# Tuning an antibody Fv against a putative quinol monooxygenase

The target is a putative quinol monooxygenase from the Klebsiella/Raoultella group: MGMHVDLLVTLQPREDRVSELHESLLQLREASLAEPGCIDYRLGRAQSPCQKFYLSERWANEQALEKHEGMLHFIEGVQRIEACCLSVEIQKLVWSE

The starting Fv, numbered sequentially along each chain: VH: EVKLLESGPGLVAPSESLSITCTISGFPIDDSSFSWIRQPPGKGLEWLGVIDQNGEEHFNSLFKSRLSITRDNSKSQVFLEMDSLQTDDTAMYYCAKSFMYGRLHYWGQGTSVTVSS VL: EIVMTQSPKFMSTSIGDRVNITCKATQNIRKRLTWYQQKPGQSPQALIFLAAIQTTGVPARFTGSGSGTDFTLTINNVKSEDLADYFCLQTYDDPETFGSGTKLEIK

Folding the sequences together gives this model.
């Protein structure tokens, strides 16, 4: 029995790719939420003037996350994210109660 | 455009300390992690350590007792300090910014450090 | 720590050839492996991450495969600009560890 895996992704878009990144992240969220192992997948955009985006993800266990990382929507999504971003950080978390 | 640039002393005498500065431009570094890597002449790459956005360090255990990594976000700089250098510490020293999944995507050009009496 | 055994150490090849470079890990690292190219006098640059995903801008002739402990970088249709050292890096567990490298020469 695996524990939930919680991720926070912080994305800094290239200034000429903000809309493209947003669309790519919305598509990635839609496909990811369809996976049985995806418990939650939220997209946030920082309020002005900051242009950062955030993903908050919860996966059922490590195997669910590993399966996600092999999906076509994941592979295409991370390639688009790389093209659209100056920086991407991924952190595993434990949420405070 | 993201750029990293290392600046170091070039030549260091044995038993002395090394200080290298990595200056980053093209984005604010507050939320980013940075790694240090070295490459002895004609040899492979050695991962030295990382500093995360909170200033917490993780080191290669072979170097842990001699290394310190610090950062100054207001100057967009990351610093490597290494004590008690010996001739086998002669190497090209790189700073790098990871992107995602631990990939070291942005690398500086490196700075050469020679340890010689 | 996880040891990465890379082979071959040295390879001489001709333009147009297909080249395979391998890395073997001492334990299961899933797909947490990145391939780097280091041209003479330059810093390393990432080619492939997560064992098989191309970094943006990398020519399609560079491909990666494998999972677990055995990984391969394949260079199809080798070109003169592919003269470089090639390294793998595991990012599964700290300390991150590089393979020993493969020097590719073009005849």
């Amino acid at each position: 029995m695996g524990m939930h895996v919680d991720l926070l992704v912080t994305l800094q878009p290239r200034e000429d790719r903000v809309s493209e990144l947003h669309e790519s992240l919305l598509q990635l969220r839609e496909a990811s939420l369809a996976e049985p192992g995806c418990i939650d997948y939220r997209l946030g955009r920082a309020q002005s003037p900051c242009q950062k985006f955030y993903l908050s993800e919860r996966w059922a266990n490590e195997q669910a996350l590993e399966k996600h990382e092999g999906m076509l929507h994941f592979i295409e999504g991370v390639q688009r994210i790389e093209a659209c971003c100056l920086s991407v950080e991924i952190q595993k978390l434990v949420w405070s109660e | 455009e993201v750029k990293l640039l290392e600046s170091g002393p070039g030549l260091v005498a044995p038993s002395e300390s090394l200080s290298i500065t990595c200056t980053i431009s093209g984005f604010p570094i507050d939320d980013s992690s940075f790694s240090w890597i070295r490459q002895p002449p004609g040899k492979g790459l050695e991962w030295l350590g990382v500093i995360d956005q909170n200033g917490e360090e993780h080191f290669n255990s072979l170097f842990k007792s001699r290394l310190s990594i610090t950062r100054d976000n207001s100057k967009s700089q990351v610093f490597l300090e290494m004590d008690s250098l010996q001739t086998d510490d002669t190497a090209m020293y790189y700073c790098a910014k990871s992107f995602m999944y631990g990939r070291l995507h942005y690398w500086g050009q490196g700075t050469s450090v020679t340890v010689s009496s | 720590e996880i040891v990465m055994t890379q082979s071959p150490k040295f390879m001489s090849t001709s333009i147009g050839d297909r080249v395979n470079i391998t890395c073997k890990a001492t334990q299961n690292i899933r797909k947490r492996l990145t391939w780097y190219q280091q041209k003479p006098g330059q810093s390393p640059q990432a080619l492939i991450f997560l064992a098989a995903i191309q970094t943006t801008g990398v020519p399609a002739r560079f491909t990666g495969s494998g999972s677990g402990t055995d990984f391969t970088l394949t260079i199809n249709n080798v070109k003169s600009e592919d003269l470089a050292d090639y390294f793998c890096l595991q990012t599964y567990d700290d300390p991150e560890t590089f393979g020993s490298g493969t020097k590719l020469e073009i005849k």

All structures and binding effects here are computed predictions, not measurements.

## The heavy-chain loops and their light-chain neighbours

Heavy-chain Phe27 rests on target Ser87, heavy-chain Ser32 grazes target Ser87 and Glu89, and light-chain Arg32 salt-bridges target Glu69. Should heavy-chain Phe27Val/Ser32Tyr with light-chain Arg32Pro bind worse than the starting design, our incumbent?

Yes, far worse by prediction. Tyr32 lies against Ser87 and Glu89, but Val27 leaves Ser87, Pro32 leaves Glu69, and heavy-chain Lys97 loses its bridge to Glu89. The losses probably outweigh the added packing.

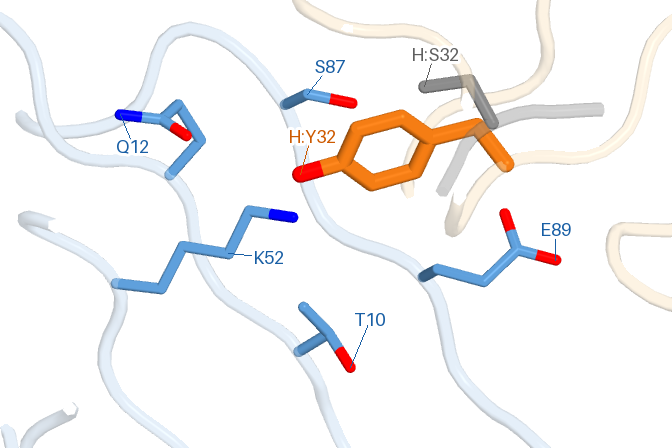
Heavy-chain Ser32Tyr near target Ser87 and Glu89, with the old side chain gray, the new orange and target residues blue. Only one of the repeated predictions is pictured each time, with dashes for its possible hydrogen bonds; a bond that most other predictions lack is treated as absent in the text.

Heavy-chain Ser98 skims target Glu89, and light-chain Gln54 skims target Gln79 and Glu82. Does heavy-chain Ser98Tyr with light-chain Gln54Arg reduce affinity?

No, predicted affinity is about level, and the incumbent stays. Both replacements remain on the fringe, which may explain why.

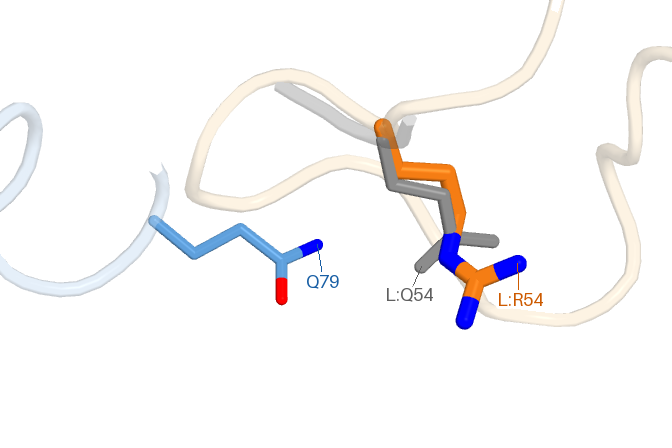
Light-chain Gln54Arg beside target Gln79.

Heavy-chain Gln53 hydrogen-bonds to target Gln91, while heavy-chain Met100 nestles among target Val78, Ile81, Glu82, Val88 and Ile90. What does Gln53His/Met100Val do to binding?

It greatly impairs modelled binding. His53 loses the hydrogen bond, and Val100 reaches only Val88. Short, branched valine probably cannot fill this largely hydrophobic patch, though either mutation could contribute.

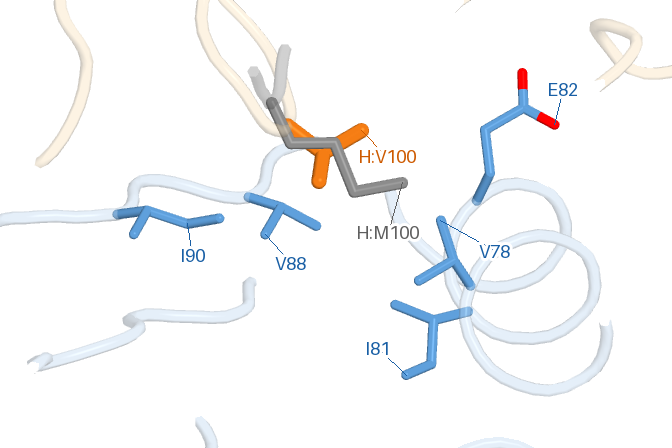
Heavy-chain Met100Val among target Val78, Ile81, Glu82, Val88 and Ile90.

## Along the target's helices

Light-chain Arg30 bridges target Glu62 and leans on Glu66. Light-chain Phe49 and Ile53 share target Val78, with Ile53 also covering target Ile75 and Gln79. Where does Arg30Lys/Phe49His/Ile53Pro land relative to the incumbent?

Far below it in predicted binding. Lys30 keeps only Glu66, His49 trades packing for a hydrogen bond to target Glu82, and Pro53 disengages. Stripping nonpolar cover from the helix plausibly contributes.

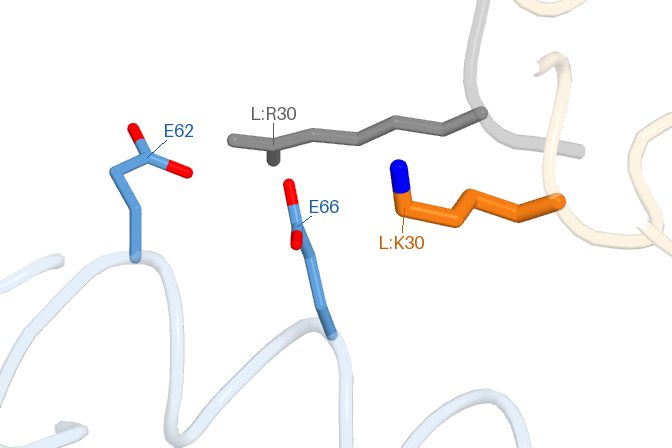
Light-chain Arg30Lys with target Glu62 and Glu66.

Heavy-chain Tyr101 sits against target Phe74 and Ile90, and light-chain Arg32 pairs with target Glu69. How does heavy-chain Tyr101Thr with light-chain Arg32Trp alter recognition?

Predicted recognition worsens sharply. Trp32 meets Glu69 without a complementary charge, and Thr101 makes no lasting contact, probably being too short to stand in for the ring.

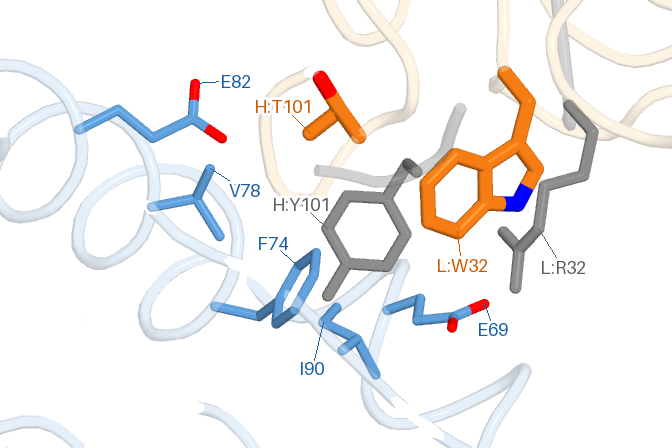
Heavy-chain Tyr101Thr and light-chain Arg32Trp with target Glu69, Phe74 and Ile90.

Heavy-chain Pro28 brushes target Gln12, and light-chain Phe49, a framework residue, covers target Val78. Should heavy-chain Pro28Thr with light-chain Phe49Leu bind worse?

Yes, it is predicted to. Thr28 stays marginal, while Leu49 only skims target Val78 and Glu82, suggesting that the ring's reach matters.

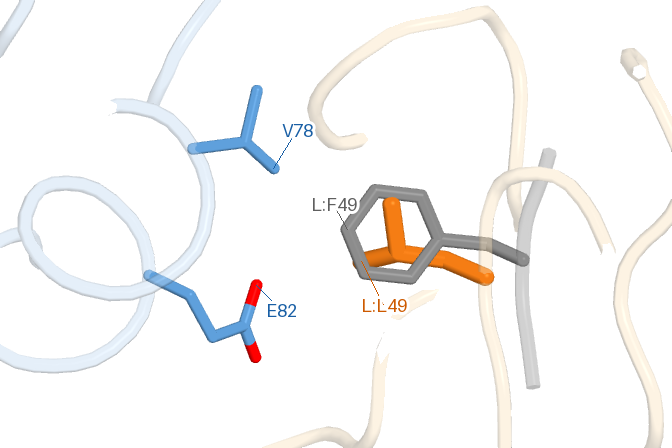
Light-chain Phe49Leu near target Val78 and Glu82.

Heavy-chain Pro28 and His105 lightly touch target Gln12 and Glu82 respectively, while light-chain Ile53 spans target Ile75, Val78 and Gln79. Does heavy-chain Pro28Gly/His105Leu with light-chain Ile53Thr reduce affinity?

Yes, computed affinity falls. The heavy-chain contacts hardly change, but Thr53 retains only Gln79, making lost hydrophobic packing a likely cause.

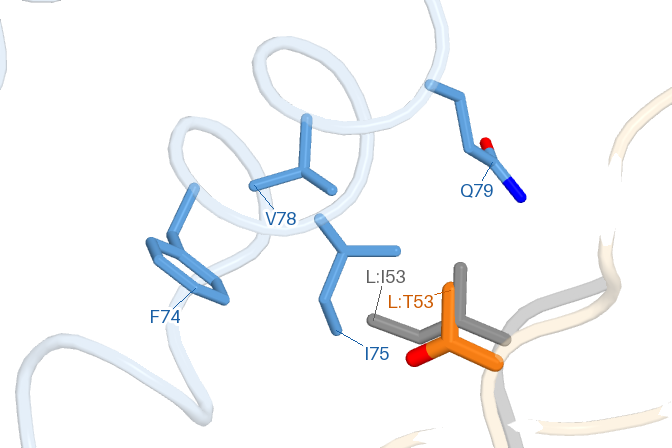
Light-chain Ile53Thr with target Ile75, Val78 and Gln79.

Heavy-chain Gly26 grazes target Leu86, heavy-chain Ser33 makes a backbone hydrogen bond to target Glu89, and light-chain Arg32 bridges target Glu69. What does heavy-chain Gly26Val/Ser33Phe with light-chain Arg32Thr do to binding?

It severely impairs predicted binding. The Fv docks differently, with Val26 and Phe33 disengaged and Thr32 just reaching target Gln79. The rearrangement makes individual effects hard to read.

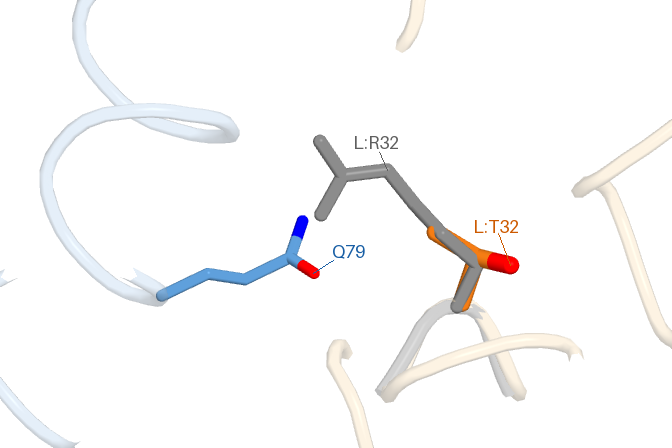
Light-chain Arg32Thr near target Gln79, with the old binder laid onto the new pose.

Heavy-chain Ser33 bonds to target Glu89, heavy-chain Tyr101 covers target Phe74 and Ile90, and light-chain Ile53 covers target Ile75, Val78 and Gln79. Where does heavy-chain Ser33Gly/Tyr101Leu with light-chain Ile53Tyr land?

Far below the incumbent, by prediction. Gly33 preserves the backbone bond, but Leu101 keeps only Phe74 and Tyr53 only Ile75. Shape seems to matter alongside hydrophobicity.

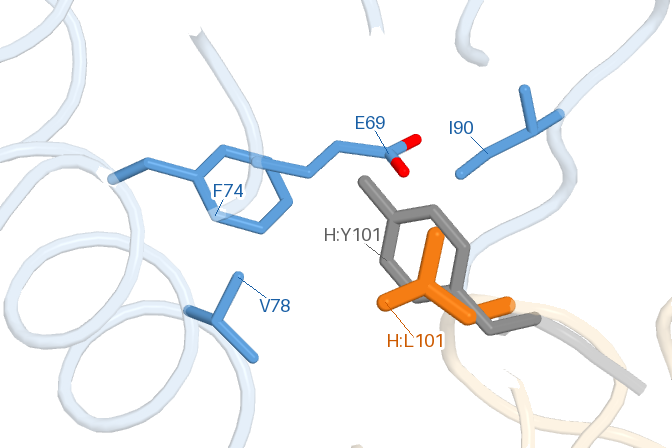
Heavy-chain Tyr101Leu with target Phe74, Val78 and Ile90.

## Around target Glu82 and the adjoining strand

Heavy-chain Ser98 brushes target Glu89, light-chain Arg30 engages target Glu62 and Glu66, and light-chain Thr55 skims target Glu82. How does heavy-chain Ser98Lys with light-chain Arg30Asn/Thr55Arg alter recognition?

Modelled recognition is essentially unchanged, so the mutant is not kept. Lys98 stays peripheral. Asn30 hydrogen-bonds to Glu66 but gives up the Glu62 bridge, a loss perhaps offset by Arg55 bridging Glu82.

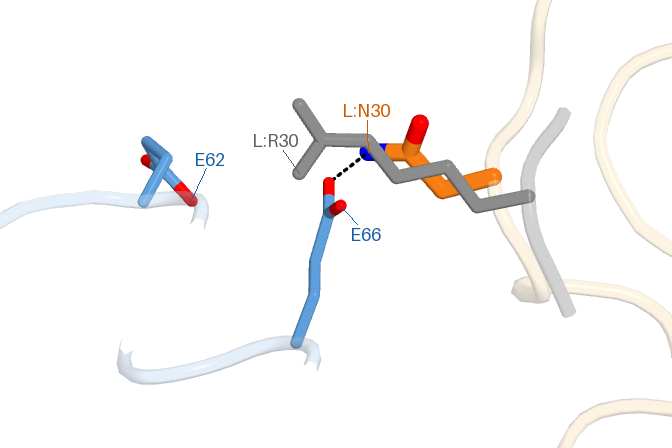
Light-chain Arg30Asn beside target Glu62 and Glu66.

Heavy-chain Tyr106 hydrogen-bonds to the backbone of target Leu86, and light-chain Thr55 grazes target Glu82. Should heavy-chain Tyr106Val with light-chain Thr55Asn bind worse?

Yes, weaker binding is expected. Asn55 remains marginal, Val106 loses contact, and heavy-chain Lys97 releases target Ser87 and Glu89. The strand probably ends up less well held.

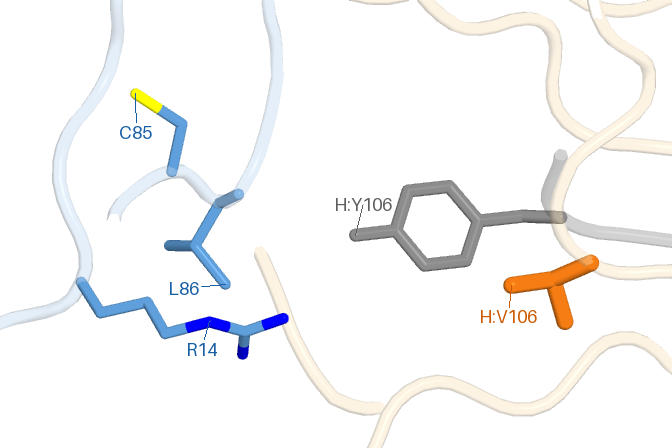
Heavy-chain Tyr106Val near target Arg14, Cys85 and Leu86.

Heavy-chain Tyr106 holds target Leu86, whereas heavy-chain Ser98 merely borders target Glu89, and light-chain Gln54 borders target Gln79 and Glu82. Does heavy-chain Ser98Arg/Tyr106Glu with light-chain Gln54Leu reduce affinity?

No, predicted affinity is similar, and the starting design remains the incumbent. Arg98 and Leu54 stay peripheral, and Glu106 disengages. Heavy-chain Lys97 again releases target Ser87 and Glu89, but now bonds to the Leu86 backbone, possibly compensating for the tyrosine.

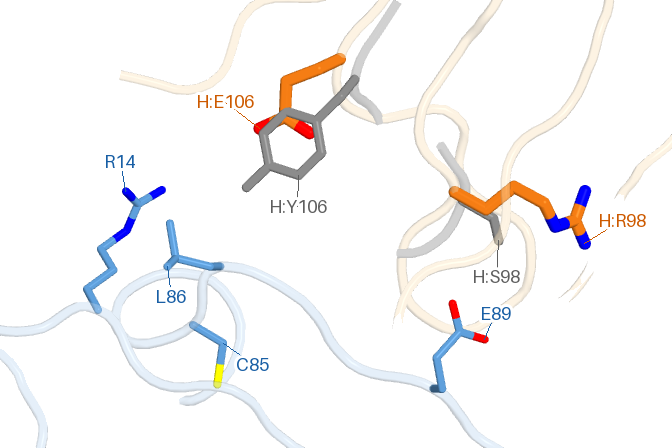
Heavy-chain Ser98Arg/Tyr106Glu with target Arg14, Leu86 and Glu89.

## The target's acidic side chains

Light-chain Lys31 has no stable partner, and its neighbour Arg32 bridges target Glu69. What does Lys31Arg/Arg32Tyr do to binding?

It enhances predicted binding, and this mutant becomes the incumbent. Tyr32 both lies against Glu69 and hydrogen-bonds to it, while Arg31 skims target Glu66, Glu69 and Gly70. A ring with a hydroxyl may suit this glutamate better than charge alone, although neither mutation is tested separately.

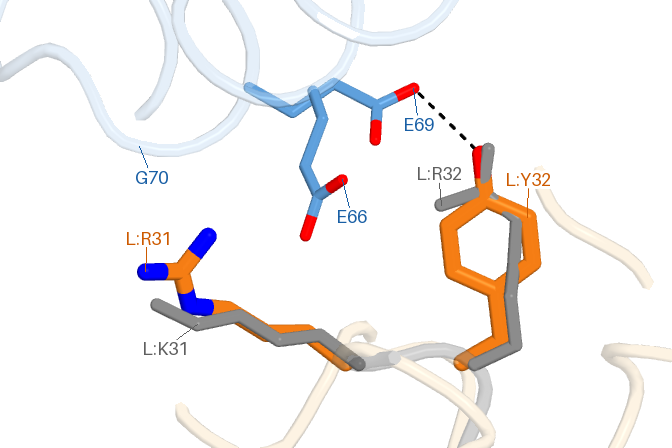
Light-chain Lys31Arg/Arg32Tyr with target Glu66, Glu69 and Gly70.

Heavy-chain Gln53 touches and hydrogen-bonds to target Gln91. Heavy-chain Arg103 lies against and bridges target Glu82, which heavy-chain His105 only grazes. Where does Gln53Phe/Arg103Tyr/His105Lys land relative to the new incumbent?

Above it in predicted binding, so all three mutations carry forward. Phe53 spreads over target Glu89 and Gln91. Tyr103 packs and hydrogen-bonds at Glu82, while Lys105 takes over the bridge and bonds to that residue's backbone. Together these gains appear to outweigh placing Lys105 near the positive target Arg14.

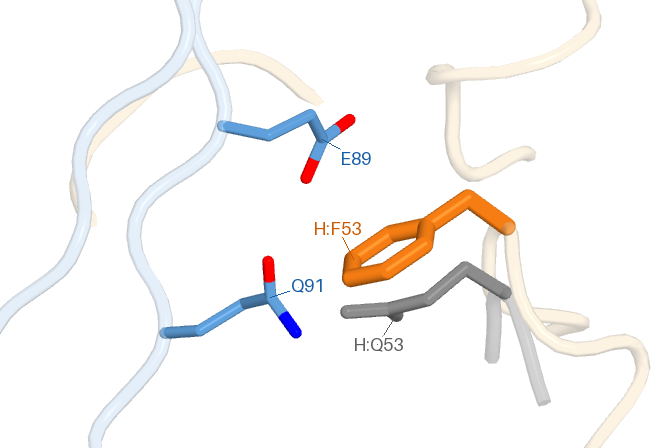
Heavy-chain Gln53Phe beside target Glu89 and Gln91.

## The interface rim and centre

Heavy-chain Gly26 brushes target Leu86, heavy-chain Asp31 bridges target Lys52, and light-chain Ile53 covers target Ile75, Val78 and Gln79. How does heavy-chain Gly26Leu/Asp31Tyr with light-chain Ile53Phe alter recognition?

Computed recognition worsens, and the incumbent stands. Light-chain Phe53 keeps the helix contacts, but Leu26 disengages and Tyr31 only skims target Glu89. The missing Lys52 bridge is a plausible cause.

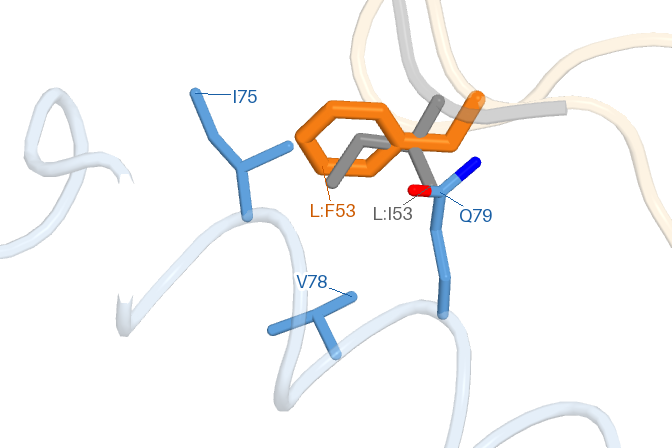
Light-chain Ile53Phe with target Ile75, Val78 and Gln79.

Heavy-chain Phe99 lies against target Glu82, Cys85, Ser87 and Val88. Light-chain Ala52 has no lasting contact, and light-chain Thr55 grazes target Glu82. Should heavy-chain Phe99Leu with light-chain Ala52Val/Thr55Val bind worse?

No, it is predicted to bind better, and is kept. Leu99 packs along target Glu82, Cys85, Leu86 and Ser87, and forms a backbone-to-backbone hydrogen bond with Val88. Val52 just reaches target Ile75, and Val55 stays marginal. The smaller leucine may let the backbones approach, though the valines could contribute.

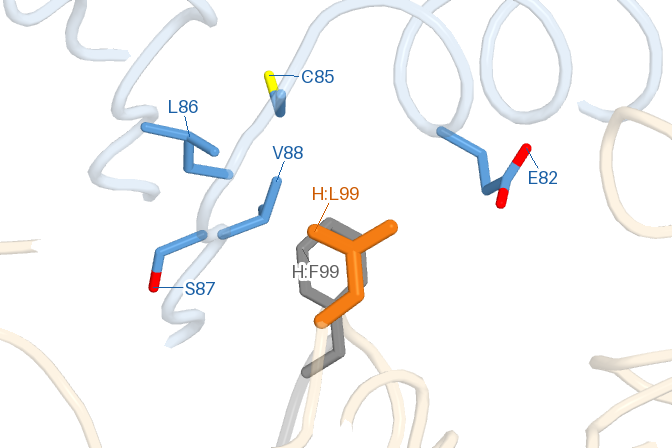
Heavy-chain Phe99Leu with target Glu82, Cys85, Leu86, Ser87 and Val88.

## The whole interface

The best design combines heavy-chain Gln53Phe/Phe99Leu/Arg103Tyr/His105Lys with light-chain Lys31Arg/Arg32Tyr/Ala52Val/Thr55Val and is predicted to bind far better than the start: VH: EVKLLESGPGLVAPSESLSITCTISGFPIDDSSFSWIRQPPGKGLEWLGVIDFNGEEHFNSLFKSRLSITRDNSKSQVFLEMDSLQTDDTAMYYCAKSLMYGYLKYWGQGTSVTVSS VL: EIVMTQSPKFMSTSIGDRVNITCKATQNIRRYLTWYQQKPGQSPQALIFLAVIQVTGVPARFTGSGSGTDFTLTINNVKSEDLADYFCLQTYDDPETFGSGTKLEIK

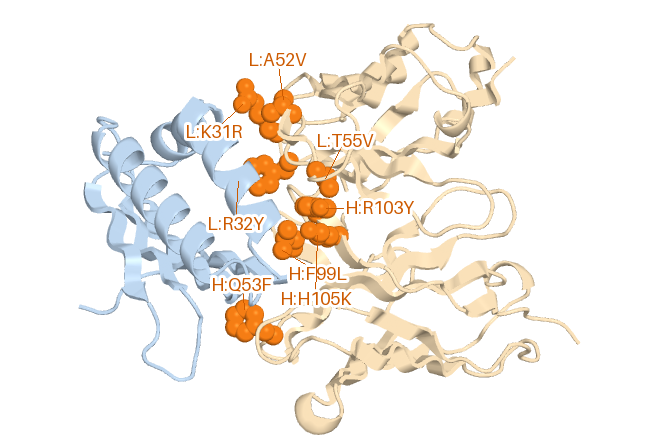
The final complex, with the target pale blue, the binder pale orange and side chains that differ from the start as orange spheres.

The predictions favor well-fitted hydrophobic side chains across the target's helix and strand from Phe74 to Ile90: heavy-chain Leu99, Met100 and Tyr101, with light-chain Phe49, Leu50 and Ile53. Heavy-chain Phe53 extends the cover to target Gln91, and hydrogen bonds hold the backbone of target Leu86 and Val88.

Around this core, they favor tyrosines and positive charges at the target's glutamates: heavy-chain Tyr103 and Lys105 at target Glu82, and light-chain Tyr32 and Arg30 at target Glu69, with Arg30 also reaching target Glu62. Heavy-chain Asp31 complements target Lys52.

Because the mutations come in groups, single-position lessons are tentative. Heavy-chain 98 and light-chain 54 appear tolerant. The predictions argue against shrinking heavy-chain Met100 or Tyr101, replacing light-chain Phe49 or Ile53, and removing polar partners without compensation.